Biochemist: The target is Phloem protein 2, from rosids.

Target sequence: MGSLLLFQKYWVDKNSKNSFFLYARSLSILWGEDKRYWQWRRIQETSDEVIEVNELLDVCWLDVTGKFETASLSPGTLYELAFVVKIMKDSAYGWEAPVDVELTLPNGTKQEHKENMKEKPRGNWIEIPVGEFVTSPENIGEIKFSIYRHDGLWKRGLVVKGITIRPKY

Starting minibinder: MAEMFKKEAARIKREAKGVSPKKRAGIKIILGSMAQNIKSLKANAGDPAKVERYTNRLEQLVGYAEYLLQ

Modelled complex:
Amino acid sequence: MGSLLLFQKYWVDKNSKNSFFLYARSLSILWGEDKRYWQWRRIQETSDEVIEVNELLDVCWLDVTGKFETASLSPGTLYELAFVVKIMKDSAYGWEAPVDVELTLPNGTKQEHKENMKEKPRGNWIEIPVGEFVTSPENIGEIKFSIYRHDGLWKRGLVVKGITIRPKY
Amino acid sequence: MAEMFKKEAARIKREAKGVSPKKRAGIKIILGSMAQNIKSLKANAGDPAKVERYTNRLEQLVGYAEYLLQ
């Protein structure tokens, strides 16, 4: 029996609220299929589940974007989004400048901020907060989220696992 | 070839006159990075690994510029 390749994961949390993880294969990664610039890697998530993560090899235009239909989320609930990434301990470079993160709500409202990558831990999976919203009626629809940095500075060693979409308590 | 990428940069600069200001600003950043990597390509012509590295970077930069020009 081969392992299942996961594109997303769904579960119900301790308060009976829907929770999601979108793996990197569900995201739009600019040039993410070009082996000169990115490297897909398989990792065993559980005994039966394989995921793919994408490692940045040499890119100056970081652009990772995803979308999600909020109708799948529990109503009346505060949700938070965070990218899950790793900065490689020995091979990473180019993270002295911050990256931009953005959440676009269905009505076009944007939440954005800069994340300081220089001081974040290396070698372990970390969360990069993106934004939050309540699943009130006006927020039923498509949300878009991104982590990006469009500059001339060459970057290496960011590994993208995915993005978590979960209740915030 | 450094001369090929210099010709690409000149073409990209000419074509950028026809796109939005936001796209032109992005292309200006790309052209600056191209100039730096062309210099590195020429300076390291005797090192095959570095030639490959700077060529790959220049091809990426042309690809980003093409994306913005469309």

All structures and outcomes here are predictions from modelled complexes, not measurements.

The first design changes binder tyrosine 64 to alanine. What happens?

Structural biologist: Tyr64 rests against target Trp31, Cys60 and Trp61, hydrogen-bonding to Trp61's backbone. The mutation is predicted to be harmless but no improvement, so the start remains the working design. Ala64 still touches Trp61, and new contacts from binder Ile30 and Gln60 may compensate for the missing ring.

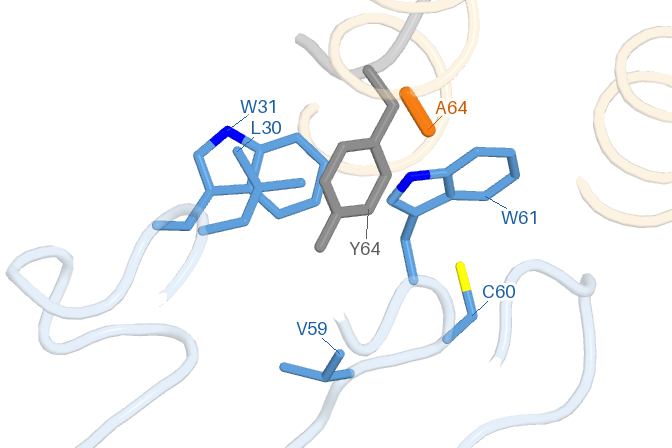
Binder tyrosine 64 (gray) to alanine (orange), with target Trp31, Cys60 and Trp61 in blue. Dashes in these pictures mark polar contacts in a single prediction; a bond that most other predictions lack is treated as absent in the text.

Biochemist: And binder arginine 57 to lysine?

Structural biologist: Arg57 forms a salt bridge with target Asp58 and lies against Trp154. Lysine is expected to reduce affinity sharply. No reliable binding arrangement emerges, suggesting that positive charge alone is insufficient.

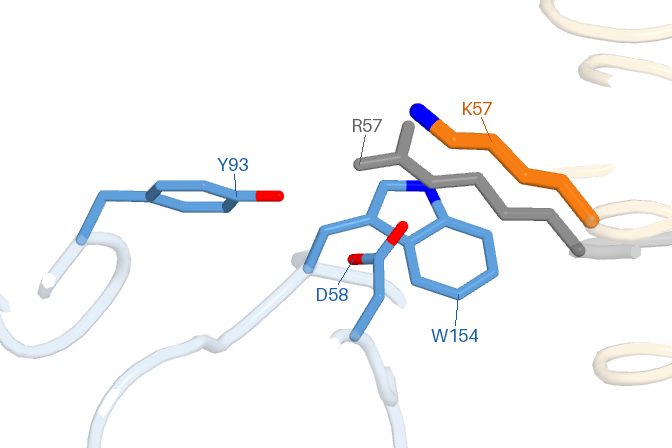
Arginine 57 to lysine, with target Asp58, Tyr93 and Trp154.

Biochemist: What about serine 33 to glutamine with leucine 61 to phenylalanine?

Structural biologist: Both original residues meet target Trp154, serine through a hydrogen bond and leucine through packing. The pair is predicted to be very harmful. The binder's placement becomes uncertain; either larger side chain might crowd that tryptophan.

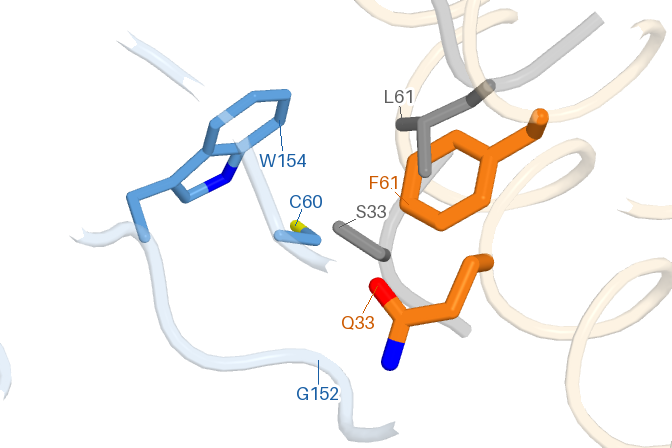
Serine 33 to glutamine and leucine 61 to phenylalanine, with target Cys60, Gly152 and Trp154.

Biochemist: Serine 33 to phenylalanine, plus arginine 53 to lysine?

Structural biologist: Binder Ser33 bonds to target Trp154, while Arg53 only grazes target Asp58. The modelled interface deteriorates badly, leaving no dependable arrangement. Bulk at 33 is again a suspect, though not isolated.

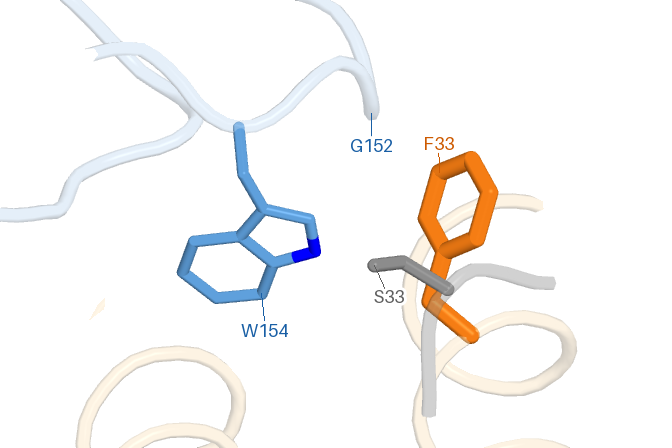
Serine 33 to phenylalanine, with target Gly152 and Trp154.

Biochemist: How about glutamine 60 to valine and tyrosine 64 to leucine?

Structural biologist: Gln60 nestles among target Tyr37, Val59 and Trp154 and hydrogen-bonds to the backbone of Asp58 and Cys60. Binder Tyr64 covers target Trp31, Cys60 and Trp61. Expected affinity falls steeply, and the binder's position is unresolved. Since 64 tolerates alanine, I suspect valine, which is short and ill suited to helices.

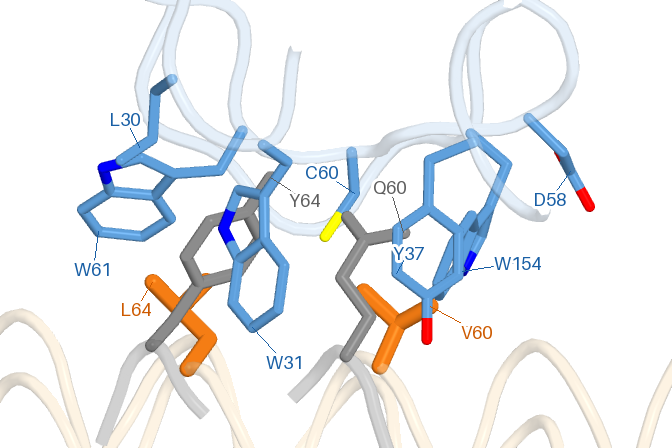
Glutamine 60 to valine and tyrosine 64 to leucine, with target Trp31, Tyr37, Trp61 and Trp154.

Biochemist: Tyrosine 67 to methionine?

Structural biologist: Tyr67, near the end of the binder's third helix, has no consistent target contact. The mutation is predicted to be very helpful, and this becomes the working design. Met67 reaches target Leu30, probably because its flexible, nonpolar chain fits where the ring cannot. Binder Ser33 loses its hydrogen bond to target Trp154.

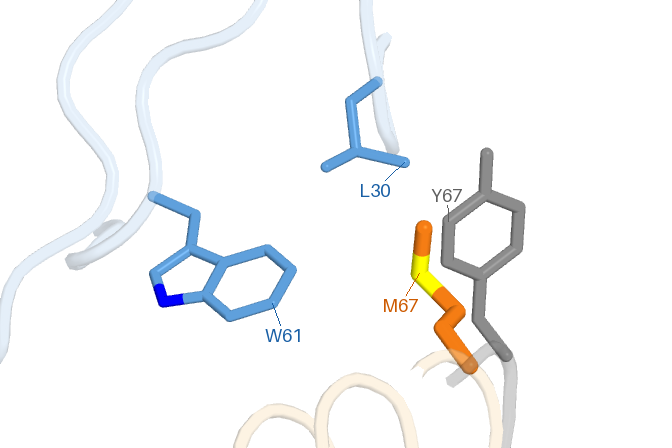
Tyrosine 67 to methionine, with target Leu30 and Trp61.

Biochemist: What does arginine 57 to lysine do in this background?

Structural biologist: Arg57 still engages target Asp58 and Trp154. The modelled interface deteriorates severely, with no trustworthy placement. Arginine's reach and flat guanidinium group may both matter.

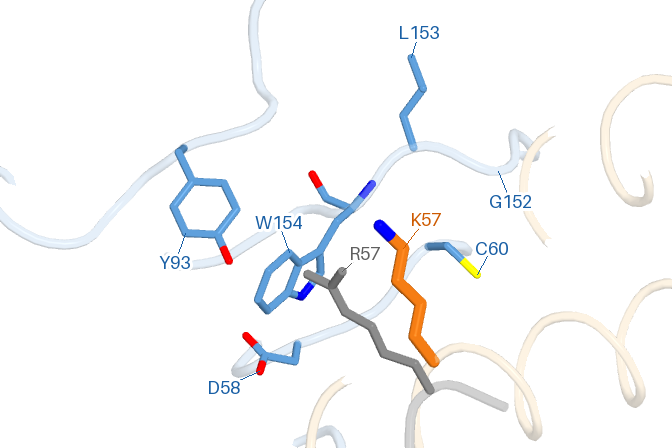
Arginine 57 to lysine, with target Asp58, Tyr93 and Trp154.

Biochemist: And asparagine 56 to glutamine with arginine 57 to valine?

Structural biologist: Asn56 leans on target Arg36 and makes a backbone hydrogen bond with Tyr37; binder Arg57 pairs with target Asp58. These mutations are expected to reduce affinity greatly. The complex is poorly defined, plausibly because valine cannot form the salt bridge.

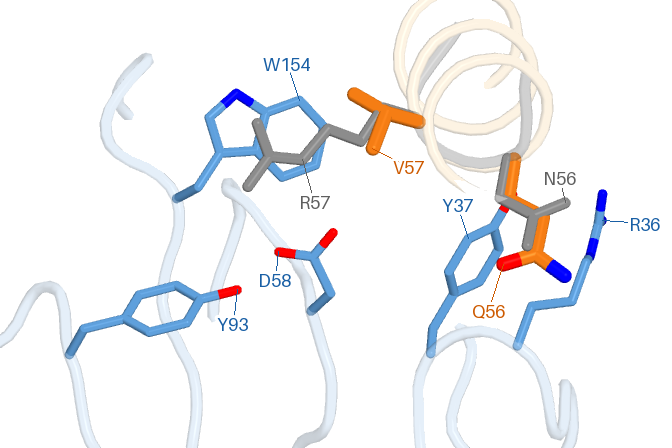
Asparagine 56 to glutamine and arginine 57 to valine, overlaid on the earlier pose, with target Arg36, Tyr37 and Asp58.

Biochemist: Serine 33 to leucine and asparagine 56 to isoleucine?

Structural biologist: Ser33 now just brushes target Trp154, while Asn56 meets target Arg36 and Tyr37. The combination is predicted to be very harmful. Yet Leu33 touches target Gly152, Ile56 retains both partners, and binder Tyr64 gains a hydrogen bond to target Cys60's backbone. The contacts don't explain the loss.

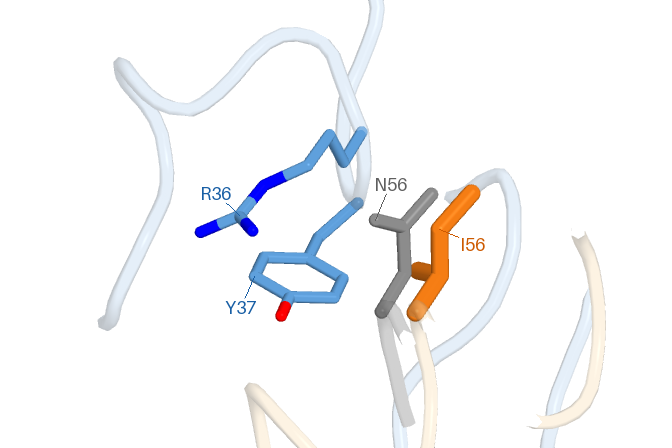
Asparagine 56 to isoleucine, with target Arg36 and Tyr37.

Biochemist: In the binder's second helix, what about isoleucine 30 to phenylalanine?

Structural biologist: Ile30 makes only glancing contact with target Trp61. Phenylalanine is expected to reduce affinity. It does settle against Trp61, and binder Ser33 and Arg57 gain hydrogen bonds to target Trp154 and Tyr93 respectively, so the cause is unclear.

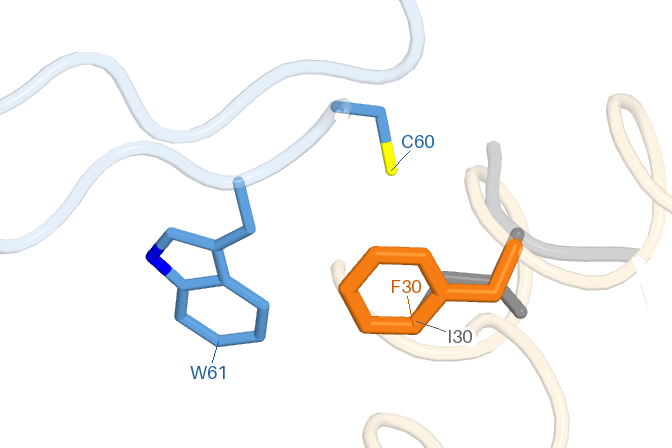
Isoleucine 30 to phenylalanine, with target Cys60 and Trp61.

Biochemist: Arginine 57 to glutamate with glutamine 60 to tyrosine?

Structural biologist: Both original residues contact target Asp58 and Trp154. The modelled interface deteriorates greatly, and no convincing arrangement remains. Glutamate probably repels Asp58, although tyrosine's share cannot be separated.

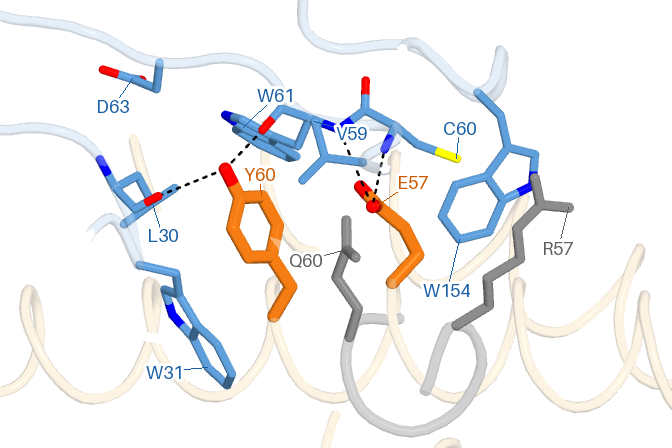
Arginine 57 to glutamate and glutamine 60 to tyrosine, with target Trp31, Trp61 and Trp154.

Biochemist: What of arginine 53 to leucine and tyrosine 64 to isoleucine?

Structural biologist: Arg53 skims target Asp58 and Tyr93; Tyr64 lies against target Trp31, Cys60 and Trp61. Together the mutations are expected to enhance affinity, and both enter the working design. Leu53 hardly reaches Asp58, Ile64 keeps both tryptophans without tyrosine's hydrogen bond, and binder Gln60 gains contact with Trp31. Snugger nonpolar packing may help, but neither mutation can take sole credit.

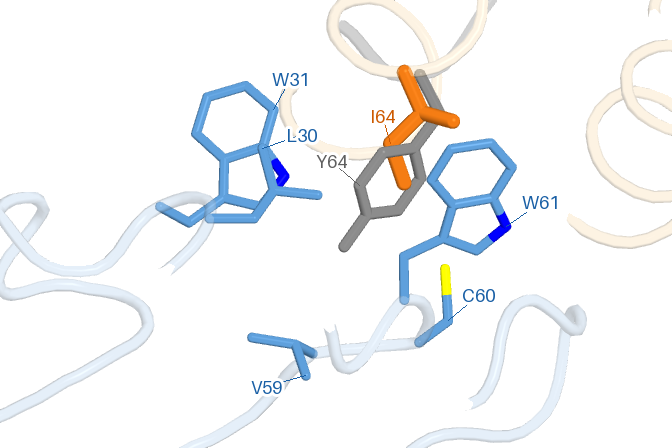
Tyrosine 64 to isoleucine, with target Trp31, Cys60 and Trp61.

Biochemist: Arginine 57 to isoleucine and glutamine 60 to serine?

Structural biologist: Arg57 pairs with target Asp58, and Gln60 sits among target Trp31, Tyr37, Val59 and Trp154. Predicted affinity drops sharply. The binder cannot be placed reliably, probably because the shorter side chains give up both charge pairing and packing.

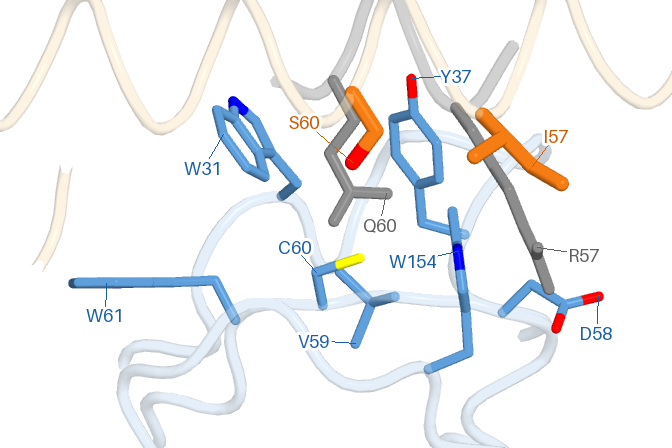
Arginine 57 to isoleucine and glutamine 60 to serine, with target Tyr37, Asp58 and Trp154.

Biochemist: And asparagine 56 to glutamate with glutamine 60 to leucine?

Structural biologist: Asn56 meets target Arg36 and Tyr37, while Gln60 bonds to the target backbone at Asp58 and Cys60. This pair is predicted to be harmful. Glu56 keeps asparagine's contacts, and Leu60 keeps glutamine's packing but loses those bonds, perhaps without adding enough surface to compensate.

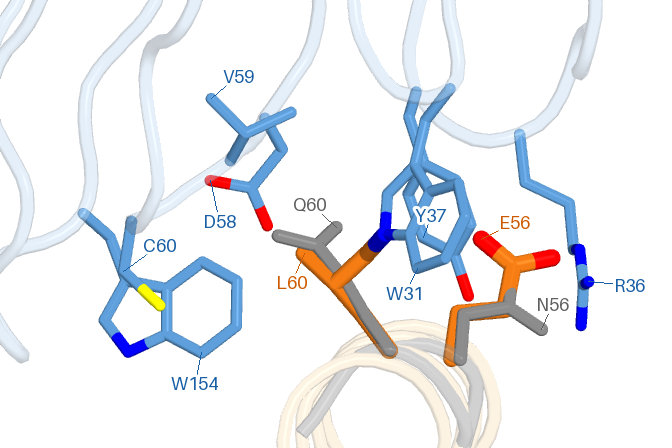
Asparagine 56 to glutamate and glutamine 60 to leucine, with target Arg36, Tyr37, Asp58 and Cys60.

Biochemist: Glutamine 60 to phenylalanine with leucine 61 to asparagine?

Structural biologist: Gln60 makes those same bonds, and binder Leu61 rests on target Trp154. The modelled interface improves, making this the working design. Phe60 contacts target Trp31, Tyr37, Val59, Cys60, Trp61 and Trp154, whereas Asn61 has only marginal contact. Binder Ile64 trades target Trp31 for Leu30. Broad aromatic packing may outweigh the lost hydrogen bonds, though the mutations aren't assessed separately.

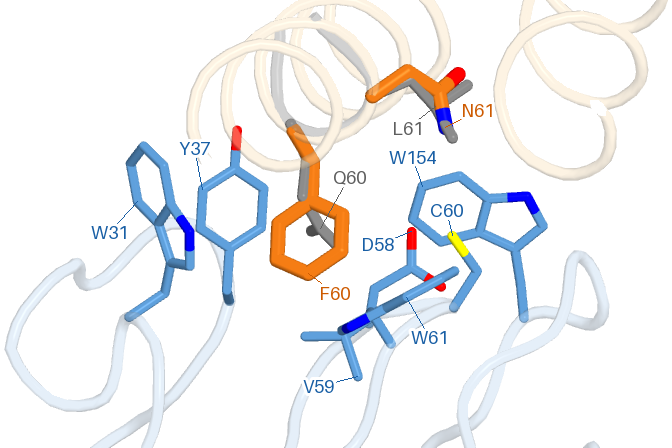
Glutamine 60 to phenylalanine and leucine 61 to asparagine, with target Trp31, Tyr37, Trp61 and Trp154.

Biochemist: How about isoleucine 64 to methionine and methionine 67 to tyrosine?

Structural biologist: Both original residues touch target Leu30, and Ile64 also meets target Trp61. The change is expected to reduce affinity. Met64 adds target Trp31 and binder Arg57 bonds to target Tyr93, but Tyr67 scarcely reaches Leu30. That loosened contact is the likely cost, consistent with the earlier mutation at 67.

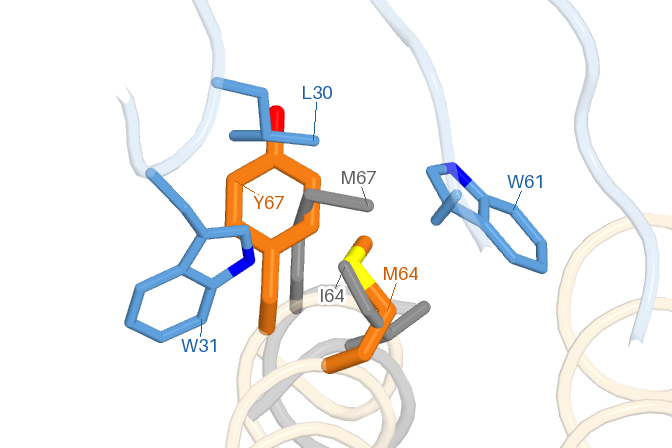
Isoleucine 64 to methionine and methionine 67 to tyrosine, with target Leu30, Trp31 and Trp61.

Biochemist: With binder Phe60 present, what about arginine 57 to lysine?

Structural biologist: Arg57 has its usual target partners, Asp58 and Trp154. Lysine is again predicted to be very harmful. Here it preserves both salt bridge and packing, so the contacts alone don't account for the penalty.

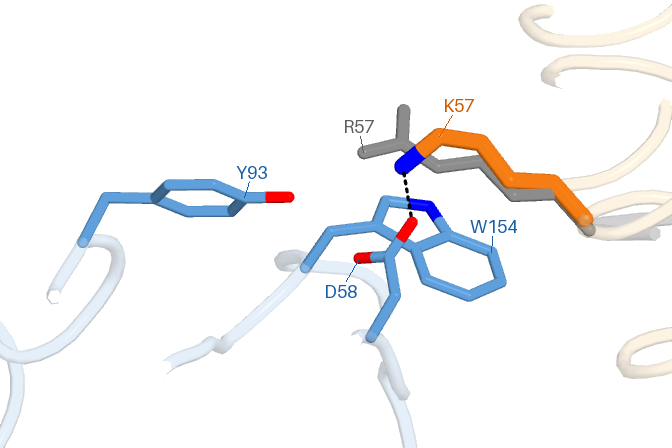
Arginine 57 to lysine, with target Asp58, Tyr93 and Trp154.

Biochemist: Arginine 57 to phenylalanine and phenylalanine 60 to valine?

Structural biologist: Arg57 bridges to target Asp58, and Phe60 occupies the target's aromatic cluster. The modelled interface deteriorates drastically, with no credible placement. Losing the charge and shrinking the central side chain could both contribute.

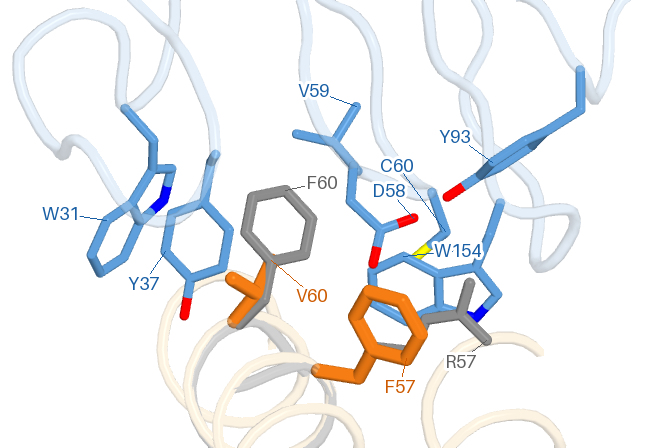
Arginine 57 to phenylalanine and phenylalanine 60 to valine, overlaid on the earlier pose, with target Tyr37, Asp58 and Trp154.

Biochemist: Which design ranks highest overall?

Structural biologist: The one carrying Leu53, Phe60, Asn61, Ile64 and Met67. Its interface is modelled with confidence, and it is predicted to bind far better than the start.

Final sequence: MAEMFKKEAARIKREAKGVSPKKRAGIKIILGSMAQNIKSLKANAGDPAKVELYTNRLEFNVGIAEMLLQ

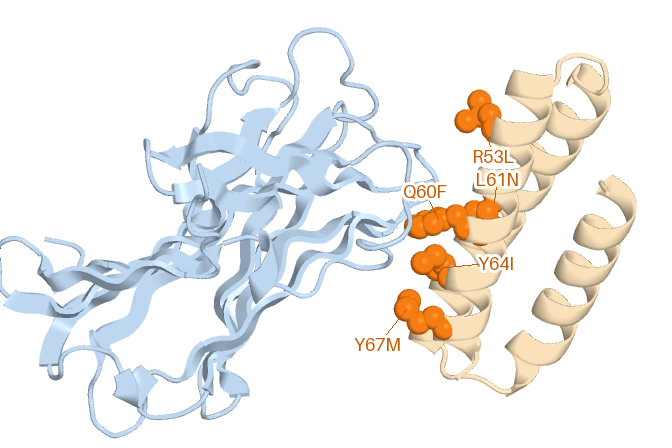
The final complex, with the target pale blue, the binder pale orange and side chains differing from the start as orange spheres.

Biochemist: So what does this target want from a binder?

Structural biologist: The predictions favor a third helix with nonpolar packing beside salt bridges. Arginine at 57, against target Asp58 and Trp154, is the clearest preference. Phenylalanine at 60, accompanied by Asn61, suits the aromatic cluster. Nonpolar Ile64, Met67 and Leu68 cover the target's Leu30 and Trp61 patch, with methionine the only individually supported gain.

Binder Asn56 and the acidic Glu59 engage target Arg36. From the second helix, Ile29 and Ile30 meet target Asp151 and Trp61 respectively.

The predictions disfavor replacing binder Arg57, even with lysine, and placing tyrosine at 67 or phenylalanine at 30. Larger residues at 33 and small ones at 60 also look worth avoiding, though that evidence comes only from paired mutations.